Researcher: The target is a helix-turn-helix domain-containing protein from Lactiplantibacillus: MKIVIGSKIKEQRQQHEWSQQTVAERLHVSRQTISKWELGKSYPDLELLVALSKLFAVSTDELLGLSRRPVQRPWWQLLLRKRSRTDMTVKWYSGGAGSGTCCCGHN

The starting nanobody, numbered sequentially rather than by an antibody scheme, is: QVQLVESGGALVQPGGSLRLSCAASGFIFGPSTTRWYRQAPGKEREWVAGINDRGDIISYEDSVEGRFTISRDDARNTVYLQMNSLKPEDTAVYYCTKSVLPYGSYHYTRYWGQGTQVTVSS

Modeller: All structures and binding outcomes here are computed predictions, and none is an experimental measurement.

Researcher: Would the nanobody's p.Asp53Asn mutant be a stronger or a weaker candidate for binding?

Modeller: Weaker, by prediction, so the starting sequence remains the template, meaning the best design so far. Neither aspartate nor asparagine at this CDR2 position makes a lasting target contact. The pose shifts, bringing binder Tyr103 against target Val71 and binder Tyr106 against target Arg68, but those gains do not explain the decline.

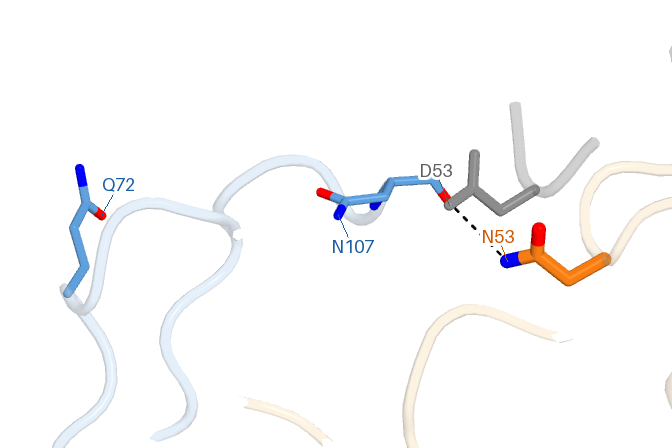
The p.Asp53Asn substitution, with the old side chain in gray, the new one in orange, and target Gln72 and Asn107 in blue. Only one of the repeated predictions is pictured each time, with dashes for its possible hydrogen bonds; the text goes by what most predictions agree on, which may be fewer bonds.

Researcher: Is p.Arg110Gln a good or a bad idea for binding?

Modeller: A good idea: predicted affinity rises sharply, and this mutant becomes the template. The CDR3 arginine forms a salt bridge with target Glu17, rests against target Gln15 and hydrogen-bonds to its backbone. Glutamine keeps only the packing. However, the nanobody repositions, adding hydrogen bonds from its Tyr106 backbone to target Lys8 and from its His107 to target Glu11. A shorter, neutral side chain may let the loop settle more favorably, even at the cost of a salt bridge.

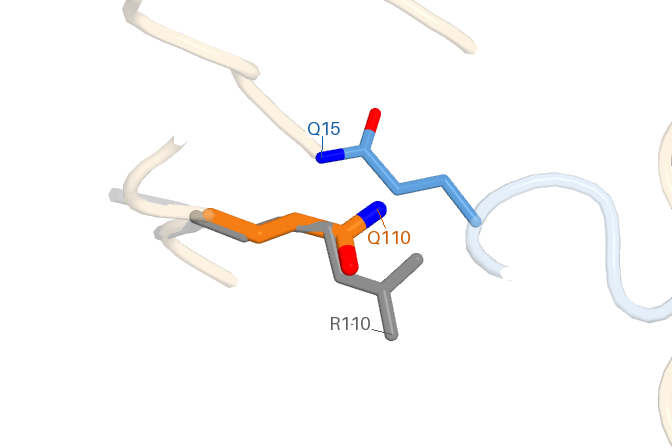
The p.Arg110Gln substitution beside target Gln15, with the old binder overlaid on the new pose.

Researcher: Should I expect p.Ile58Tyr to leave binding intact, or change it?

Modeller: Leave it intact, the predictions say, and the template keeps isoleucine. This CDR2 residue only grazes target Lys54, whereas tyrosine hydrogen-bonds to it through the binder's backbone, which needs no aromatic ring. In the altered pose, binder Ile57, His107 and Tyr108 lose interactions with target Val58, Glu11 and Glu62, respectively, perhaps cancelling the gain.

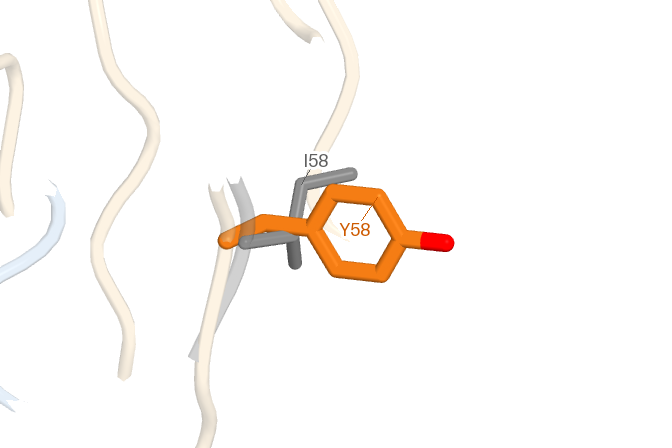
The p.Ile58Tyr substitution, with the old binder overlaid on the new pose and no target residue near enough to draw.

Researcher: What does p.Leu101Arg do to affinity?

Modeller: It raises predicted affinity, so it joins p.Arg110Gln in the template. Leucine at this CDR3 position only brushes target Lys8, Glu62 and Ser67. Arginine lies against Glu62 and forms a salt bridge, which plausibly outweighs its closeness to the positive Lys8.

The pose also adjusts. Binder Gln110 gains a hydrogen bond to the target's Gln15 backbone, binder Tyr37 switches its bond from that backbone to target His16, and binder Ser59 settles against target Lys54. Binder Ile57 loses packing with target Val58, and binder Tyr106 loses its bond to target Lys8.

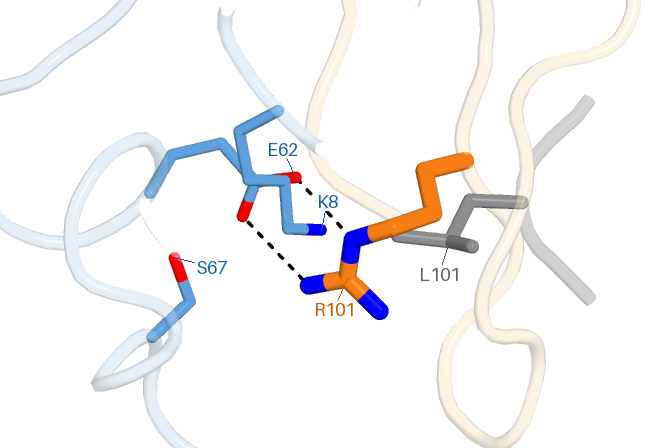
The p.Leu101Arg substitution with target Lys8, Glu62 and Ser67.

Researcher: Can I order p.Arg35Lys without worrying about losing binding?

Modeller: No, binding is predicted to drop, so arginine stays. From CDR1, it hydrogen-bonds to target Gln12, Gln15, His16 and the Phe56 backbone while resting against His16. Lysine keeps that packing but bonds only to the Gln15 backbone. Binder Tyr37 also trades its bond to the His16 side chain for bonds to the target backbone. Positive charge alone seems insufficient: lysine's single amino group probably cannot span the partners that arginine's broad guanidinium group reaches.

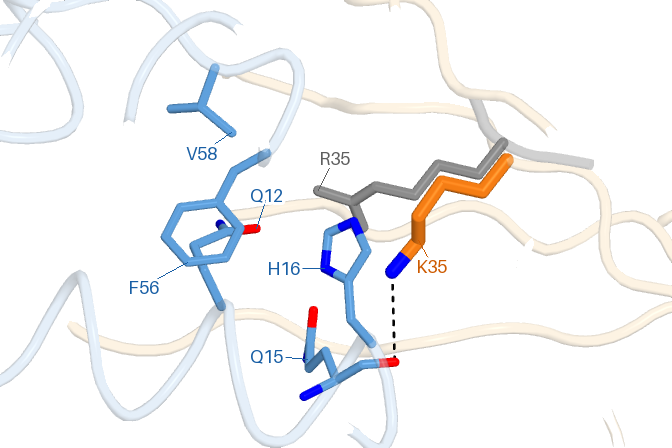
The p.Arg35Lys substitution with target Gln12, Gln15, His16, Phe56 and Val58.

Researcher: Does the p.Tyr108Ser mutant show enhanced affinity over the template?

Modeller: No, modelled affinity is comparable, and tyrosine stays. This CDR3 ring lies against target Glu11, Gln15 and Glu62 and hydrogen-bonds to Glu62. Serine gives up those contacts, but keeps the backbone bond to Glu11 and adds one from its side chain. As the pose moves, binder Tyr106 engages target Lys8 and binder His107 bonds to target Glu11, which may compensate for the ring.

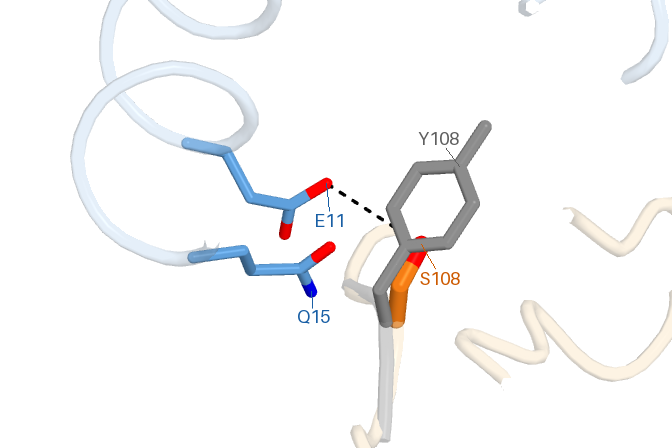
The p.Tyr108Ser substitution with target Glu11 and Gln15, the old binder overlaid on the new pose.

Researcher: Would p.Arg35Ile make a stronger or a weaker candidate?

Modeller: Far weaker, by prediction, and it is dropped. Isoleucine's short, nonpolar side chain makes none of arginine's hydrogen bonds and scarcely reaches target His16. The rearranged interface adds contacts, including binder Ile57 with target Val58 and binder Tyr108 with target Gln12, without rescuing it. Together with the lysine mutant, this suggests that the polar patch needs a long side chain with several hydrogen-bond donors.

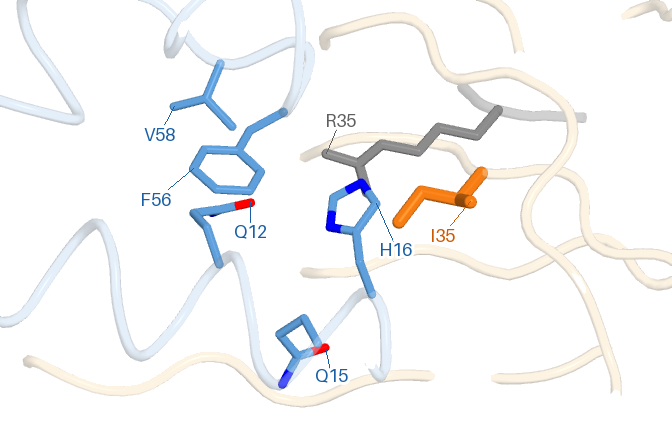
The p.Arg35Ile substitution with target Gln12, Gln15, His16, Phe56 and Val58.

Researcher: And p.Tyr108Lys: good idea or bad idea?

Modeller: A bad idea: computed binding falls steeply, so the template stands. The contacts look attractive, since lysine retains the backbone bond to target Glu11, lies against Glu11 and Gln15, and forms a salt bridge with target Glu62. But the pose shifts, with binder Arg101 gaining a salt bridge to Glu11 and binder Pro31 leaving Glu62. These changes do not clearly explain the loss. Because serine is tolerated, the missing ring is an unlikely cause; a second positive charge competing with Arg101 for the same acidic patch is one possibility.

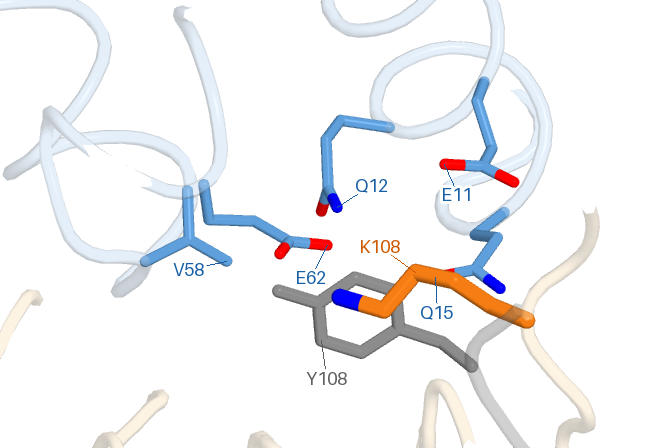
The p.Tyr108Lys substitution with target Glu11, Gln12, Gln15, Val58 and Glu62.

Researcher: Should I expect p.Phe29Ala to change binding?

Modeller: Predicted binding stays intact, and the template is unchanged. Neither residue at this CDR1 position holds a stable contact with the target, so removing the ring appears to cost the interface little.

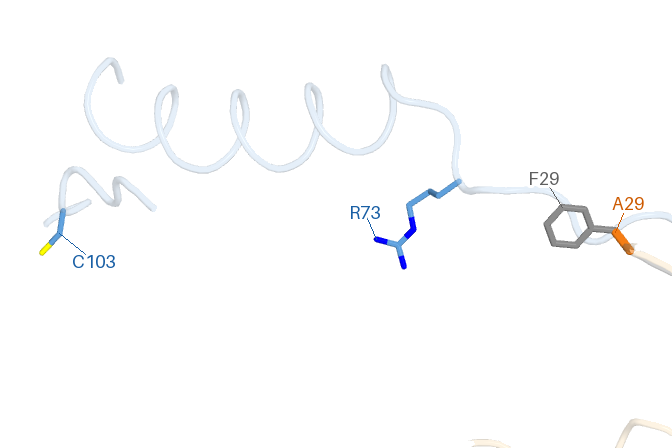
The p.Phe29Ala substitution with target Arg73 and Cys103.

Researcher: What does p.Tyr108Asn do to affinity?

Modeller: It leaves modelled affinity alone and is not carried forward. Asparagine keeps the backbone bond and packing with target Glu11 but loses tyrosine's contacts with target Gln15 and Glu62. Binder Tyr106 regains its backbone bond to target Lys8 in the adjusted pose. As with serine, a smaller, neutral polar residue seems acceptable here.

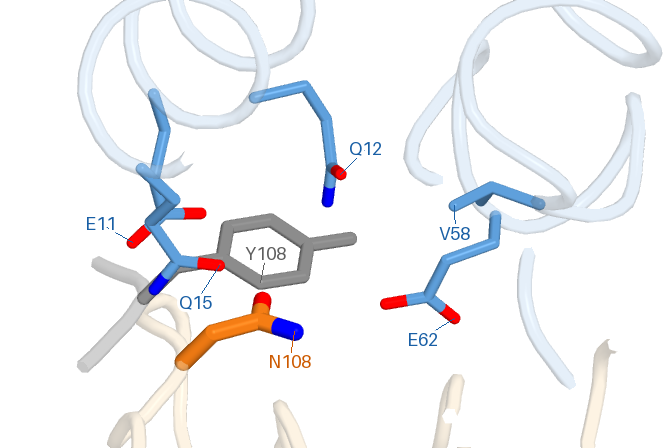
The p.Tyr108Asn substitution with target Glu11, Gln12, Gln15, Val58 and Glu62.

Researcher: Can I order p.Ser59Tyr without losing binding?

Modeller: Yes, binding is expected to hold steady, though the template keeps serine. This CDR2 serine touches target Lys54 and hydrogen-bonds to its backbone. Tyrosine loses the bond and, with a shift in pose, lies against both target Lys54 and Leu55. Broader packing may make up for the polar contact.

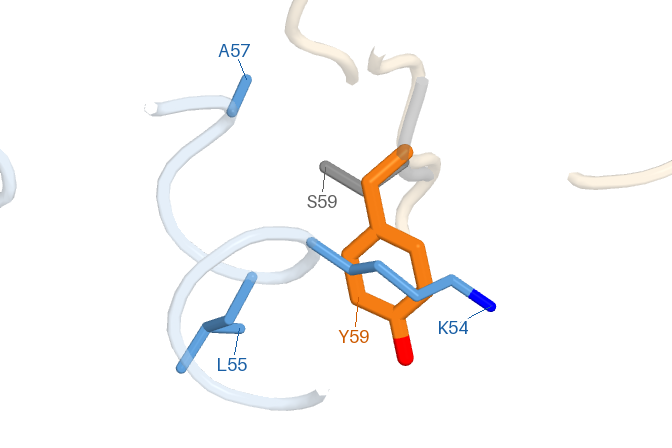
The p.Ser59Tyr substitution with target Lys54, Leu55 and Ala57.

Researcher: Does p.Gly50Thr enhance affinity over the template?

Modeller: No, predicted affinity is greatly diminished, and glycine stays. At this CDR2 position, glycine hardly meets target Ala57, while threonine presses against it and hydrogen-bonds to target His16. However, the nanobody shifts, and its Arg35 loses the bonds to target Gln12, His16 and the Phe56 backbone. New bonds from binder Arg35 and Tyr37 to the target backbone do not make up the difference. The added bulk probably disrupts an arginine network worth more than threonine's own contacts.

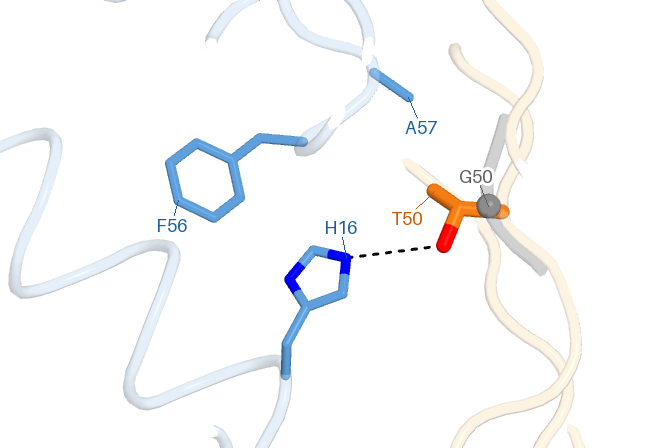
The p.Gly50Thr substitution with target His16, Phe56 and Ala57.

Researcher: Would the p.Phe29Gln mutant be stronger or weaker?

Modeller: Neither; it is predicted to be equivalent and is not adopted. Glutamine, like phenylalanine and alanine, finds no lasting partner on the target, suggesting that size and polarity matter little at this CDR1 position.

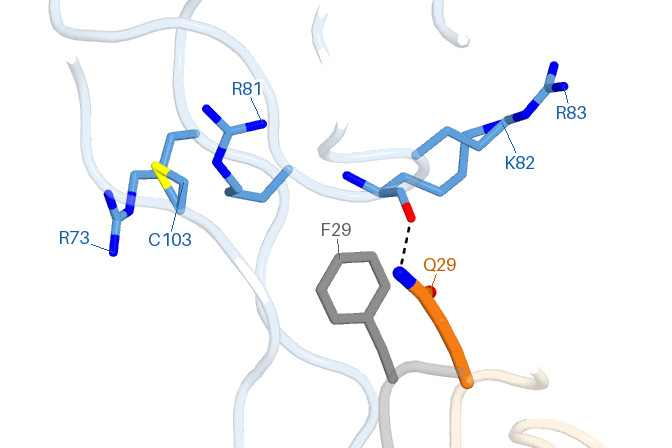
The p.Phe29Gln substitution with target Arg73, Arg81, Lys82, Arg83 and Cys103.

Researcher: Is p.Gly26Asn a good or a bad idea for binding?

Modeller: Neither, really. Computed binding holds steady, and the template keeps glycine. This CDR1 position has no persistent target contact before or after, so there seems to be room for a side chain but no benefit from this one.

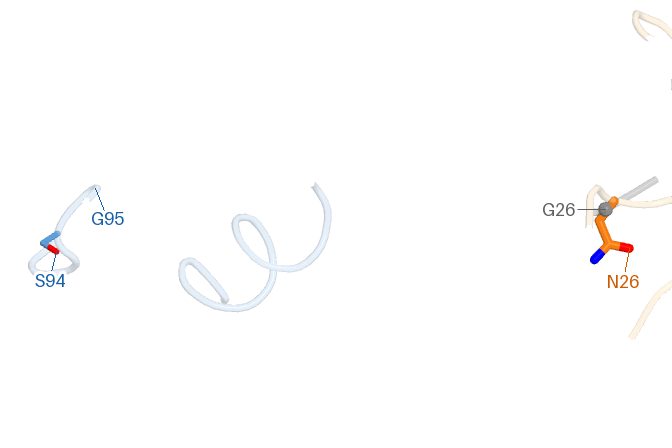
The p.Gly26Asn substitution with target Ser94 and Gly95.

Researcher: Would p.His107Tyr leave binding intact, or change it?

Modeller: Leave it intact, by prediction, so histidine stays. In the current template, this CDR3 residue only skims target Glu11, and tyrosine does likewise. Exchanging rings at such a marginal contact apparently matters little.

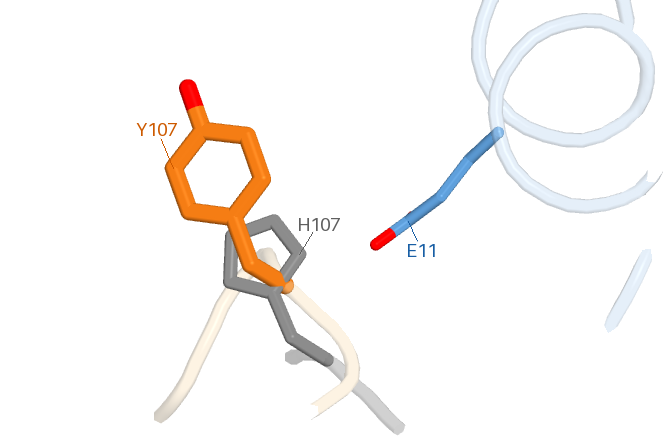
The p.His107Tyr substitution beside target Glu11.

Researcher: What does p.Phe27Val do to affinity?

Modeller: It leaves predicted affinity about the same, and the template stands. The pose moves, but neither the aromatic ring nor the smaller valine engages the target consistently from this CDR1 position, which fits the neutral outcome.

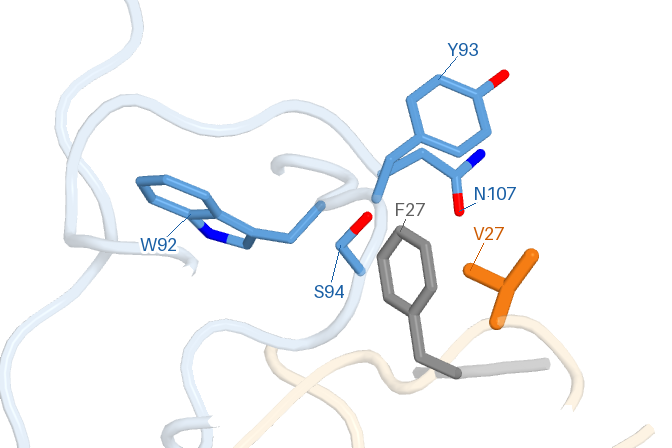
The p.Phe27Val substitution with target Trp92, Tyr93, Ser94 and Asn107, the old binder overlaid on the new pose.

Researcher: Which design is best overall?

Modeller: The p.Leu101Arg/p.Arg110Gln mutant, which is predicted to bind far better than the starting nanobody and has a confidently modelled interface. Its sequence is: QVQLVESGGALVQPGGSLRLSCAASGFIFGPSTTRWYRQAPGKEREWVAGINDRGDIISYEDSVEGRFTISRDDARNTVYLQMNSLKPEDTAVYYCTKSVRPYGSYHYTQYWGQGTQVTVSS

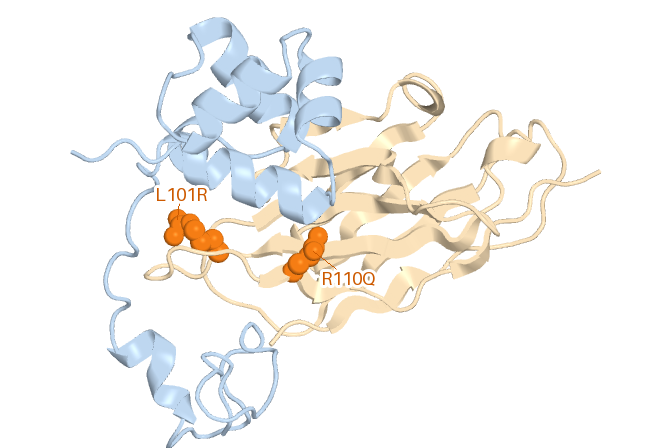
The whole complex, with the target in pale blue, the binder in pale orange and the p.Leu101Arg/p.Arg110Gln side chains as orange spheres.

Researcher: What does this target want from a binder?

Modeller: The predictions favor arginine at binder position 35, bonding to target Gln12, Gln15, His16 and the Phe56 backbone, with glycine at binder position 50 apparently leaving room for that arrangement. In CDR3, they favor arginine at 101 to pair with target Glu62, and neutral glutamine at 110 beside target Gln15. Binder position 108 holds target Glu11 through its backbone and accepts tyrosine, serine or asparagine.

Around these, binder Tyr37 and Trp47 lie against target His16, binder Arg45 pairs with target Glu17, binder Thr33 and Ile57 cover target Ala57, and binder Tyr103 meets target Arg69 and Pro70. No mutant tests those binder residues.

The substitutions at binder positions 26, 27, 29, 58, 59 and 107 make little predicted difference. The predictions argue against lysine or isoleucine at 35, threonine at 50, lysine at 108 and, for unclear reasons, asparagine at 53. Overall, they favor preserving the binder's Arg35 network over adding contacts at its expense.